Antibody variants against a MafI family immunity protein

The target was a MafI family immunity protein from Acidipropionibacterium. The site was a largely helical surface, with acidic side chains set among tyrosines.

Target sequence: MDPDDRNAVYSALRDVAQMDGLPAEDSENVTSLLDVGELQVAFEILCTQLYEYDVVLTVDAMQDLQSCERLLHTDPKYLDCLRDSQEHGEGNAT

Starting antibody Fv: VH: QVQLQESGAGLVKPSETLSLTCGVAGGSISGYYWSWIRQPPGKGLEWIGEIISSGITYYNPSLKSRVTISVDTSKSQFSLKLSSVTAADTAVYYCARRERRKIGVEKKIYWGQGTLVTVSS VL: DIQMTQSPSILSASVGDRVTITCRASQSFSGWLAWYQQKPGKAPTLVIYDATNLASGVPSRFSGTESGTEFTLTISSLQPDDFATYYCQQYPYFLSTFGQGTKLEIK

A model of the two together, with the target as the first chain:
Amino acid sequence: MDPDDRNAVYSALRDVAQMDGLPAEDSENVTSLLDVGELQVAFEILCTQLYEYDVVLTVDAMQDLQSCERLLHTDPKYLDCLRDSQEHGEGNAT
Amino acid sequence: QVQLQESGAGLVKPSETLSLTCGVAGGSISGYYWSWIRQPPGKGLEWIGEIISSGITYYNPSLKSRVTISVDTSKSQFSLKLSSVTAADTAVYYCARRERRKIGVEKKIYWGQGTLVTVSS
Amino acid sequence: DIQMTQSPSILSASVGDRVTITCRASQSFSGWLAWYQQKPGKAPTLVIYDATNLASGVPSRFSGTESGTEFTLTISSLQPDDFATYYCQQYPYFLSTFGQGTKLEIK
């Protein structure tokens, strides 16, 4: 992976990991994985925990995750799960 | 209210594959975790694994090499396959729905009634 | 790879006793913990959810506590109906585990 792309993924995932609604321990675990260069594992855990806690994502956060998916070449299941959760509000009763 | 019903063969021969299906009524497949849990006669509960509607699976590390969980959203079903079974796999098998972590949710897990599967020749 | 260690495996007690059952997680986690009661031939039933909250219909003599990686279930004055096997269960990350169980027996 190009070093500029690696830095962009690192920064985006670190920022998304700080979002309100994600427990501090999950934010810390994702950040620890990023710091040791496990970008793909960090992305997978972050997406899974954002789904688990029904975190409401901003448009910018979702776009950042989409960019990370493309750069990391990850399994589309991780982001597809989040996309469906955000659009349908399955865990978000009004 | 969600209703869960296990179905499948109650008797499986050693070395074969145990196969169960859980039918889901009264709720969406999306937005939840779908779990399998087992209890050998006279022993404790053992979590086998779970799946979400996108196909992401989470498995008990001790069973991971032999277990496959799948979901069919069009049929509102999810399934368990456990390969290379022995007498130690004789148990009551439960399917369950696990809620995501919402504040104040009391019924975190909705259990099926359970079905006994015996591994015997 | 988070594991739950439940203790004791067997607890002998008399009606009226105060009893405590403990589960310890192998590491800190952001997760849910539940306590279940199970009687022979029956599915488990919920006693405590989210570590400390009493489930609907459960007597107030049951309580749960959380301190770091240690979780307790306490029965303040044991009744005949309380003799059963108890399990803790946790939901850290994408793994769920059960404690090994505590059989609460009449002394």

All structures and changes in binding described here were predicted, not measured. Antibody residues carry H: for the heavy chain or L: for the light, and unprefixed residues belong to the target. Numbering is sequential along each chain. Each design was built on and compared with the reference, the best design so far, initially the starting antibody.

1. Changing H:Ser30 to Asp, H:Ile56 to Thr and H:Arg100 to Lys was predicted to be damaging. H:Ser30 had no steady contact, but H:Ile56 had rested against Lys77 and Tyr78. H:Arg100, in CDR-H3, had formed a salt bridge with Asp54 and hydrogen bonds to Ser85 and the Tyr51 backbone. Lysine kept the charge but perhaps could not span that network, although no reliable pose emerged to show it.

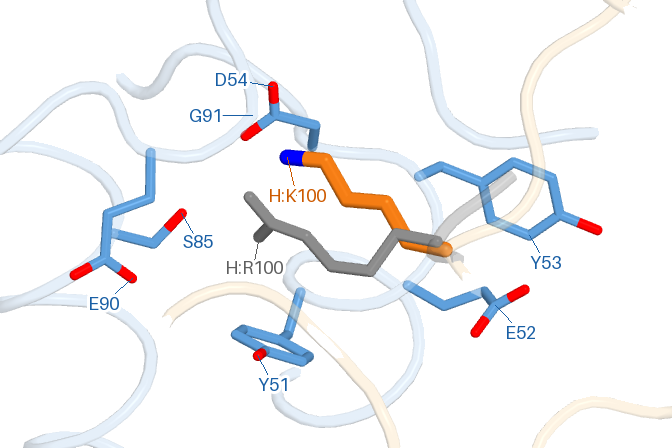
H:Arg100 to Lys, overlaid on the reference pose near Tyr51, Asp54 and Ser85, with the old side chain gray, the new one orange and target residues blue. Throughout, dashed lines are the polar contacts of just the one model drawn; a bond that most other predictions lack is treated as absent in the text.

2. With H:Tyr32 to Asp, H:Ile52 to Leu and H:Arg98 to His, the design was expected to be a weaker binder. The H:Tyr32 backbone had hydrogen-bonded to Tyr51, H:Ile52 had lain against Tyr51 and Cys81, and H:Arg98 had paired with Glu52. The new contacts were uncertain, but adding an acid while removing a positive charge probably suited this acidic site poorly.

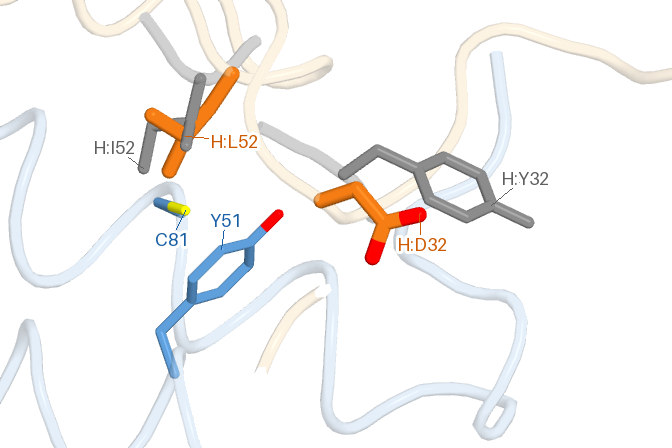
H:Ile52 to Leu and H:Tyr32 to Asp, with Tyr51 and Cys81.

3. For H:Ile52 to Met, H:Ile56 to Val and H:Lys102 to Arg, the predicted effect was negative. The CDR-H2 isoleucines had covered Tyr51, Cys81, Lys77 and Tyr78, while H:Lys102 had only grazed Asp54. Flexible methionine and shorter valine may have fitted less snugly, though the design could not be placed with confidence.

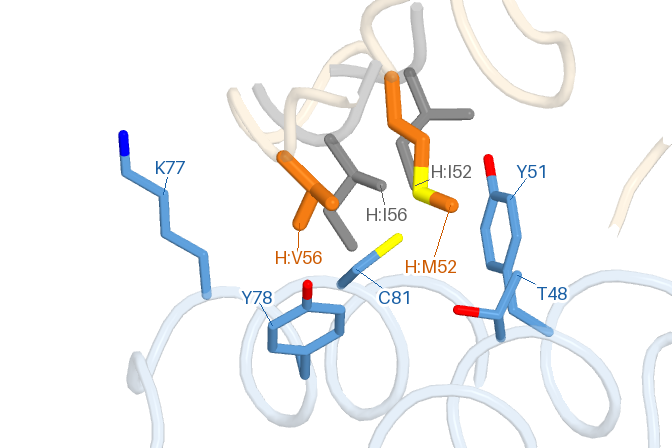
H:Ile52 to Met and H:Ile56 to Val, near Tyr51, Lys77, Tyr78 and Cys81.

4. H:Gly31 to Glu, H:Ile52 to Leu and H:Gly55 to Met made binding less likely, by the model. The H:Gly31 backbone had bonded to Tyr51, which H:Ile52 also touched, and H:Gly55 had brushed Lys77. The new pose was unresolved, leaving crowding at the former glycines as one possible cause.

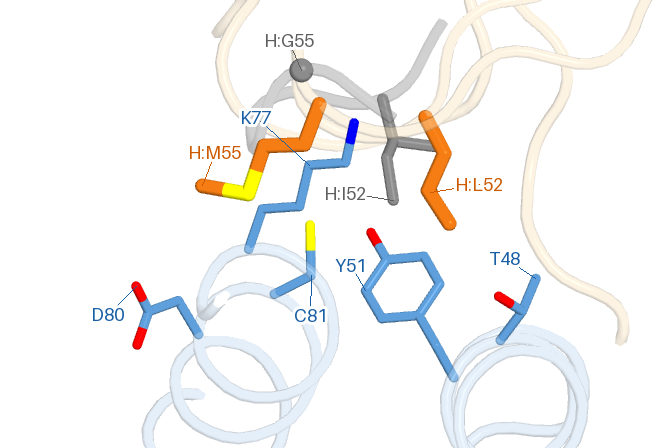
H:Ile52 to Leu and H:Gly55 to Met, beside Tyr51, Lys77 and Cys81.

5. Changing H:Ser28 to Tyr, H:Ser30 to Tyr and H:Arg101 to Phe was predicted to be severely damaging. Neither serine had a steady partner. H:Arg101, however, had held Glu52 through a salt bridge and a backbone hydrogen bond, and had also bonded to Tyr53. No dependable pose resulted, but phenylalanine's lack of charge and side-chain donors was a plausible cause.

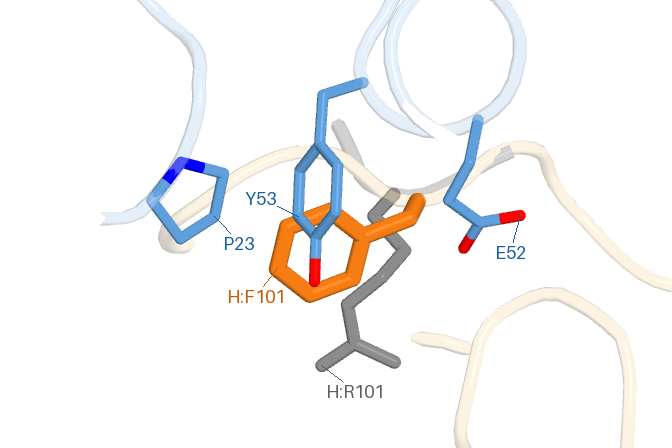
H:Arg101 to Phe, overlaid on the reference pose near Glu52 and Tyr53.

6. Changing H:Tyr33 to Phe, H:Lys102 to Arg and L:Tyr91 to Lys was predicted to be highly advantageous, and this design became the reference. H:Phe33 lost the hydroxyl's bond to Glu52 but stayed against Tyr51 and Glu52. H:Arg102 turned a glancing contact with Asp54 into a salt bridge, and L:Lys91 just reached Glu52, where the tyrosine had no steady contact. Elsewhere, L:Ser30 gained a hydrogen bond to Glu25 and L:Tyr93 met Ile45. Better charge pairing may have helped, but no change could be credited alone, and H:Arg102 had not rescued design 3.

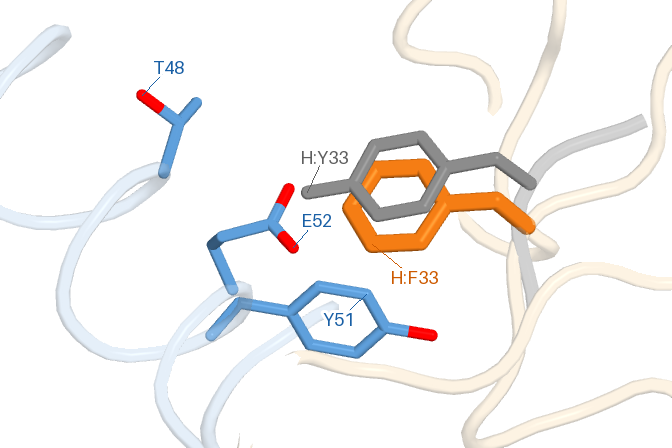
H:Tyr33 to Phe, with Thr48, Tyr51 and Glu52.

7. H:Ser28 to Gly, H:Ser53 to Gly and L:Phe29 to Val were expected to give a much weaker binder. H:Ser28 had no steady contact, H:Ser53 had skimmed Asp84, and L:Phe29 had scarcely reached Glu25. These slight contacts did not explain the result, and no trustworthy pose was found.

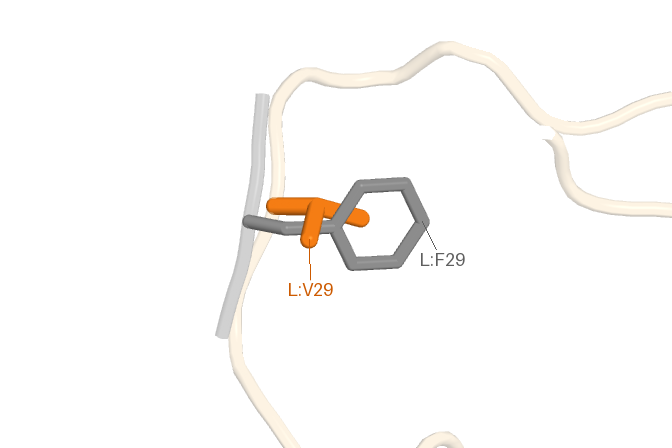
L:Phe29 to Val, overlaid on the reference pose, with no target residue close enough to draw.

8. The predicted effect of H:Tyr32 to Arg, H:Tyr58 to Leu and L:Tyr93 to Phe was strongly negative. H:Tyr32 had made its backbone bond to Tyr51, H:Tyr58 had lightly touched Thr48, and L:Tyr93 had leaned on Ile45 and Gln49. With the new arrangement uncertain, the cost could not be assigned to any one tyrosine.

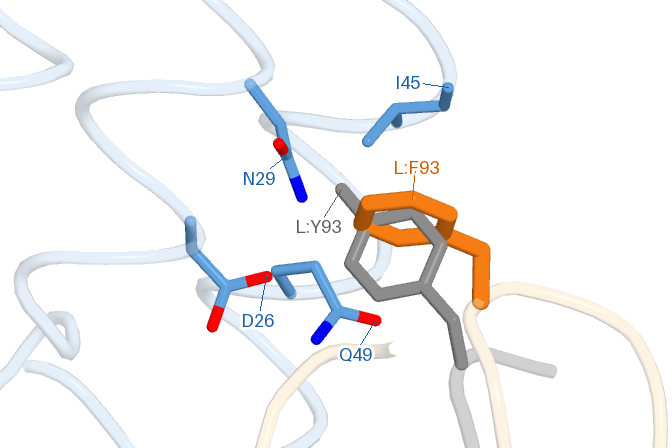
L:Tyr93 to Phe, among Asp26, Asn29, Ile45 and Gln49.

9. After H:Ser30 to Gln, H:Gly31 to Phe and H:Phe33 to His, the model rated binding far less likely. In CDR-H1, H:Ser30 had grazed Tyr51 and Asp84, the H:Gly31 backbone had bonded to Tyr51, and H:Phe33 had covered Tyr51 and Glu52. Extra bulk and a more polar ring may have upset this close fit, though the pose remained unsettled.

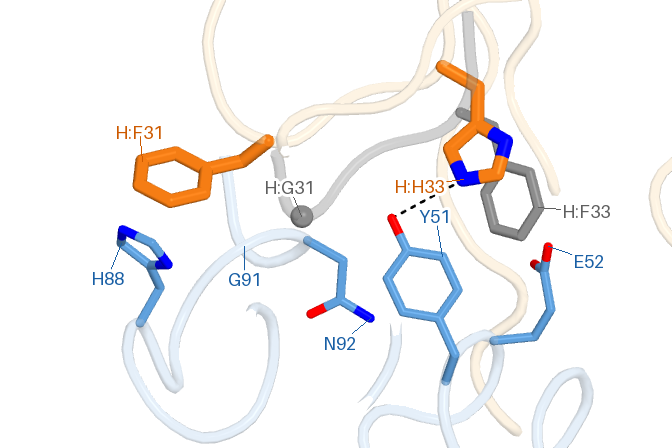
H:Gly31 to Phe and H:Phe33 to His, near Tyr51, Glu52 and His88.

10. H:Ser30 to Trp, H:Ile56 to Glu and L:Tyr93 to His were predicted to be very damaging. A bulky ring replaced a serine that had hardly touched the target, while more polar groups replaced those lying against Lys77 and Tyr78, and against Ile45 and Gln49. Without a reliable pose, poorer packing was only an inference.

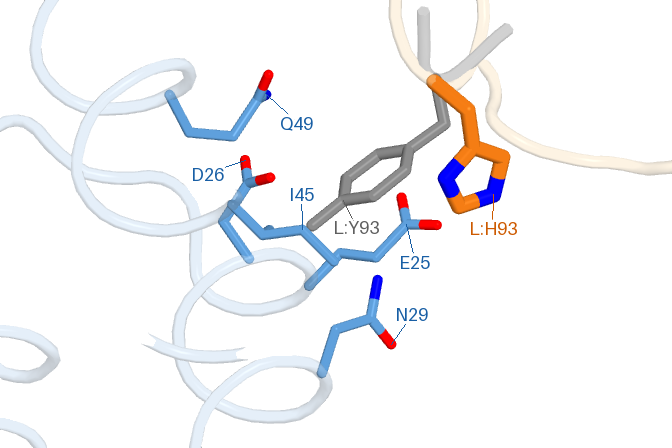
L:Tyr93 to His, overlaid on the reference pose near Asn29, Ile45 and Gln49.

11. With H:Ser54 to His, H:Tyr58 to Phe and H:Glu99 to Asp, the design was expected to be a stronger binder and became the reference. H:Ser54 had bonded to the Lys77 backbone. Histidine left Lys77, kept contact with Asp80 and Cys81, and reached Asp84 with a hydrogen bond. H:Phe58 sat more firmly on Thr48, and H:Asp99 made faint new contact with Glu52 and Asn92. Fuller coverage by CDR-H2 plausibly contributed.

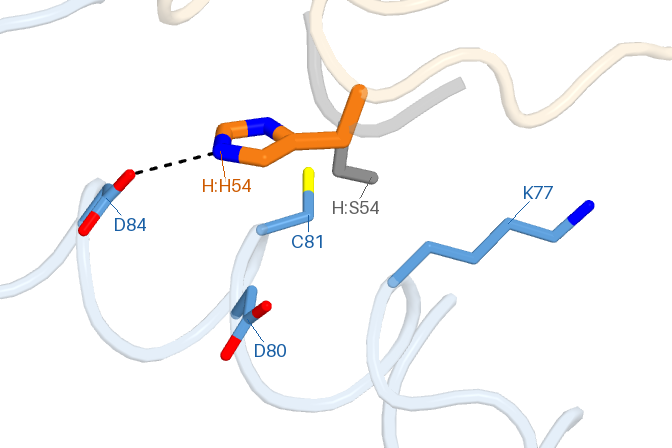
H:Ser54 to His, with Lys77, Asp80, Cys81 and Asp84.

12. For H:His54 to Phe, L:Phe29 to His and L:Phe94 to Gln, the predicted effect was positive, and all were carried into the reference. H:Phe54 still lay across Asp80, Cys81 and Asp84, while H:Ser30 took over hydrogen bonding to Asp84. L:His29 grazed Glu25 as before, and L:Gln94 loosened the contact with Ile45 and Thr48. Hydrogen bonds from H:Arg100 to the Tyr51 backbone and from L:Tyr93 to Asn29 disappeared, so the contacts did not readily explain the gain.

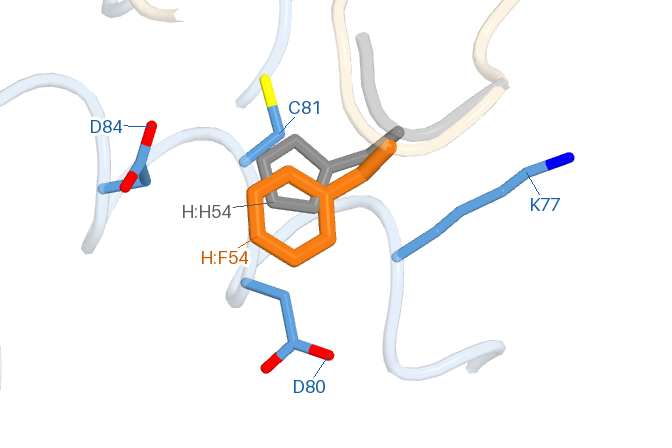
H:His54 to Phe, with Lys77, Asp80, Cys81 and Asp84.

13. H:Phe33 to Tyr, H:Phe54 to Asn and L:Gln94 to His made the antibody much less likely to bind, by the model. These changes restored a hydroxyl near Glu52, removed the ring over Cys81 and altered a marginal light-chain contact. Small, polar asparagine may have covered its helix poorly, but no clear pose was available to check.

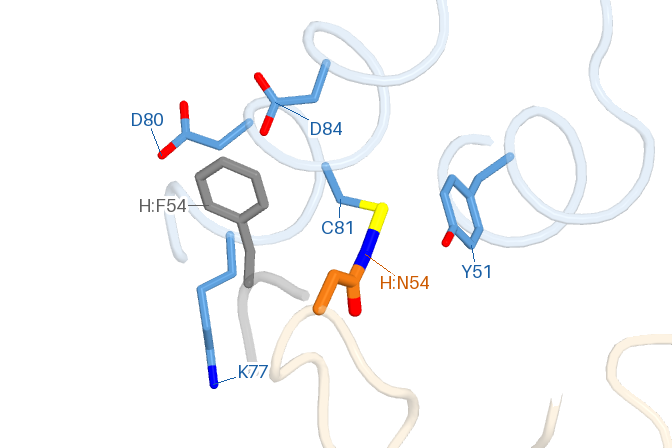
H:Phe54 to Asn, near Asp80, Cys81 and Asp84.

14. Changing H:Arg102 to Tyr, H:Val105 to Ile and L:Ser28 to Arg was expected to give a far weaker binder. H:Tyr102 rested on Tyr53 and Asp54 but lacked arginine's salt bridge to Asp54 and hydrogen bond to its backbone. H:Ile105 lost a faint contact with Asn92, and L:Arg28, like the serine, only brushed Glu25. H:Arg100 and L:Ser30 gained hydrogen bonds, H:Ser30 and H:Tyr32 lost others, and H:Ile103 left Gly21. This suggested that packing could not replace charge pairing at Asp54.

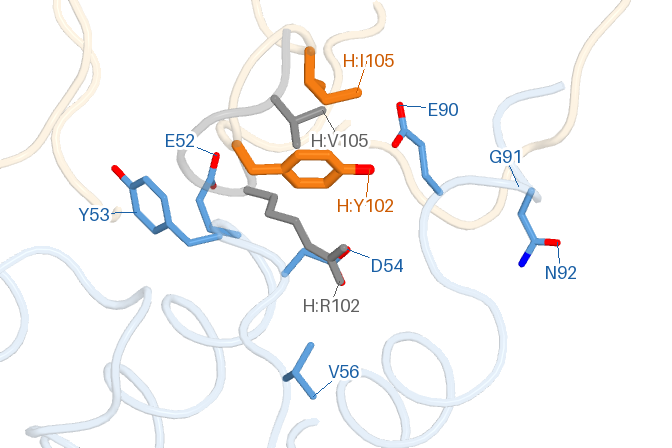
H:Arg102 to Tyr and H:Val105 to Ile, with Tyr53, Asp54 and Asn92.

15. H:Arg100 to Tyr, H:Arg102 to Pro and L:Tyr93 to Phe had a strongly negative predicted effect. Both arginines had formed salt bridges with Asp54, and L:Tyr93 had hydrogen-bonded to Glu25. The design could not be reliably positioned, but its new side chains lacked the chemistry for those interactions, which probably mattered.

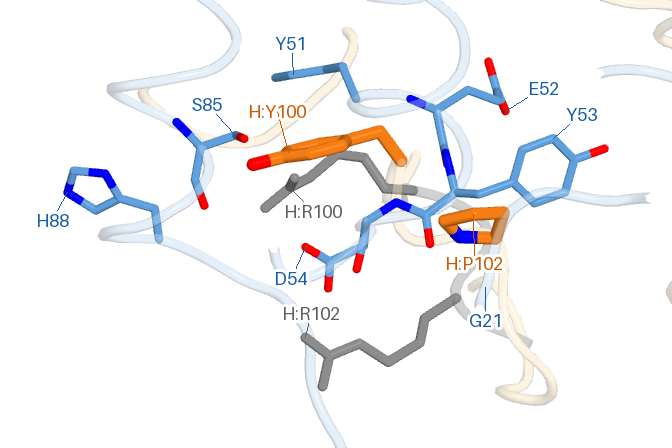
H:Arg100 to Tyr and H:Arg102 to Pro, overlaid on the reference pose near Glu52, Asp54 and Ser85.

Design 12 was the best overall, and was expected to be a far stronger binder than the start. It carried H:Phe33, H:Phe54, H:Phe58, H:Asp99, H:Arg102, L:His29, L:Lys91 and L:Gln94.

Final sequence: VH: QVQLQESGAGLVKPSETLSLTCGVAGGSISGYFWSWIRQPPGKGLEWIGEIISFGITFYNPSLKSRVTISVDTSKSQFSLKLSSVTAADTAVYYCARRDRRRIGVEKKIYWGQGTLVTVSS VL: DIQMTQSPSILSASVGDRVTITCRASQSHSGWLAWYQQKPGKAPTLVIYDATNLASGVPSRFSGTESGTEFTLTISSLQPDDFATYYCQQKPYQLSTFGQGTKLEIK

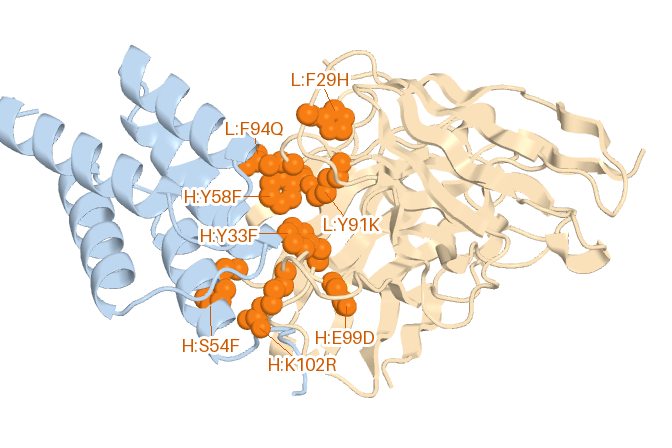
The final complex, with the target pale blue, the antibody pale orange and side chains that differ from the start as orange spheres.

The predictions favored arginines facing the acidic center of the site: H:Arg98 and H:Arg101 at Glu52, and H:Arg100 and H:Arg102 at Asp54. Beside these they favored nonpolar packing, with H:Phe33 and H:Ile52 on Tyr51, H:Phe54 and H:Ile56 along the helix bearing Cys81, and H:Phe58 on Thr48. On the light chain, L:Ser30 and L:Tyr93 supplied hydrogen bonds to Glu25. The predictions disfavored designs that replaced those arginines, either CDR-H2 isoleucine or L:Tyr93, or that enlarged H:Ser30 or H:Gly31. Because changes always came in groups, each positional preference remained an inference.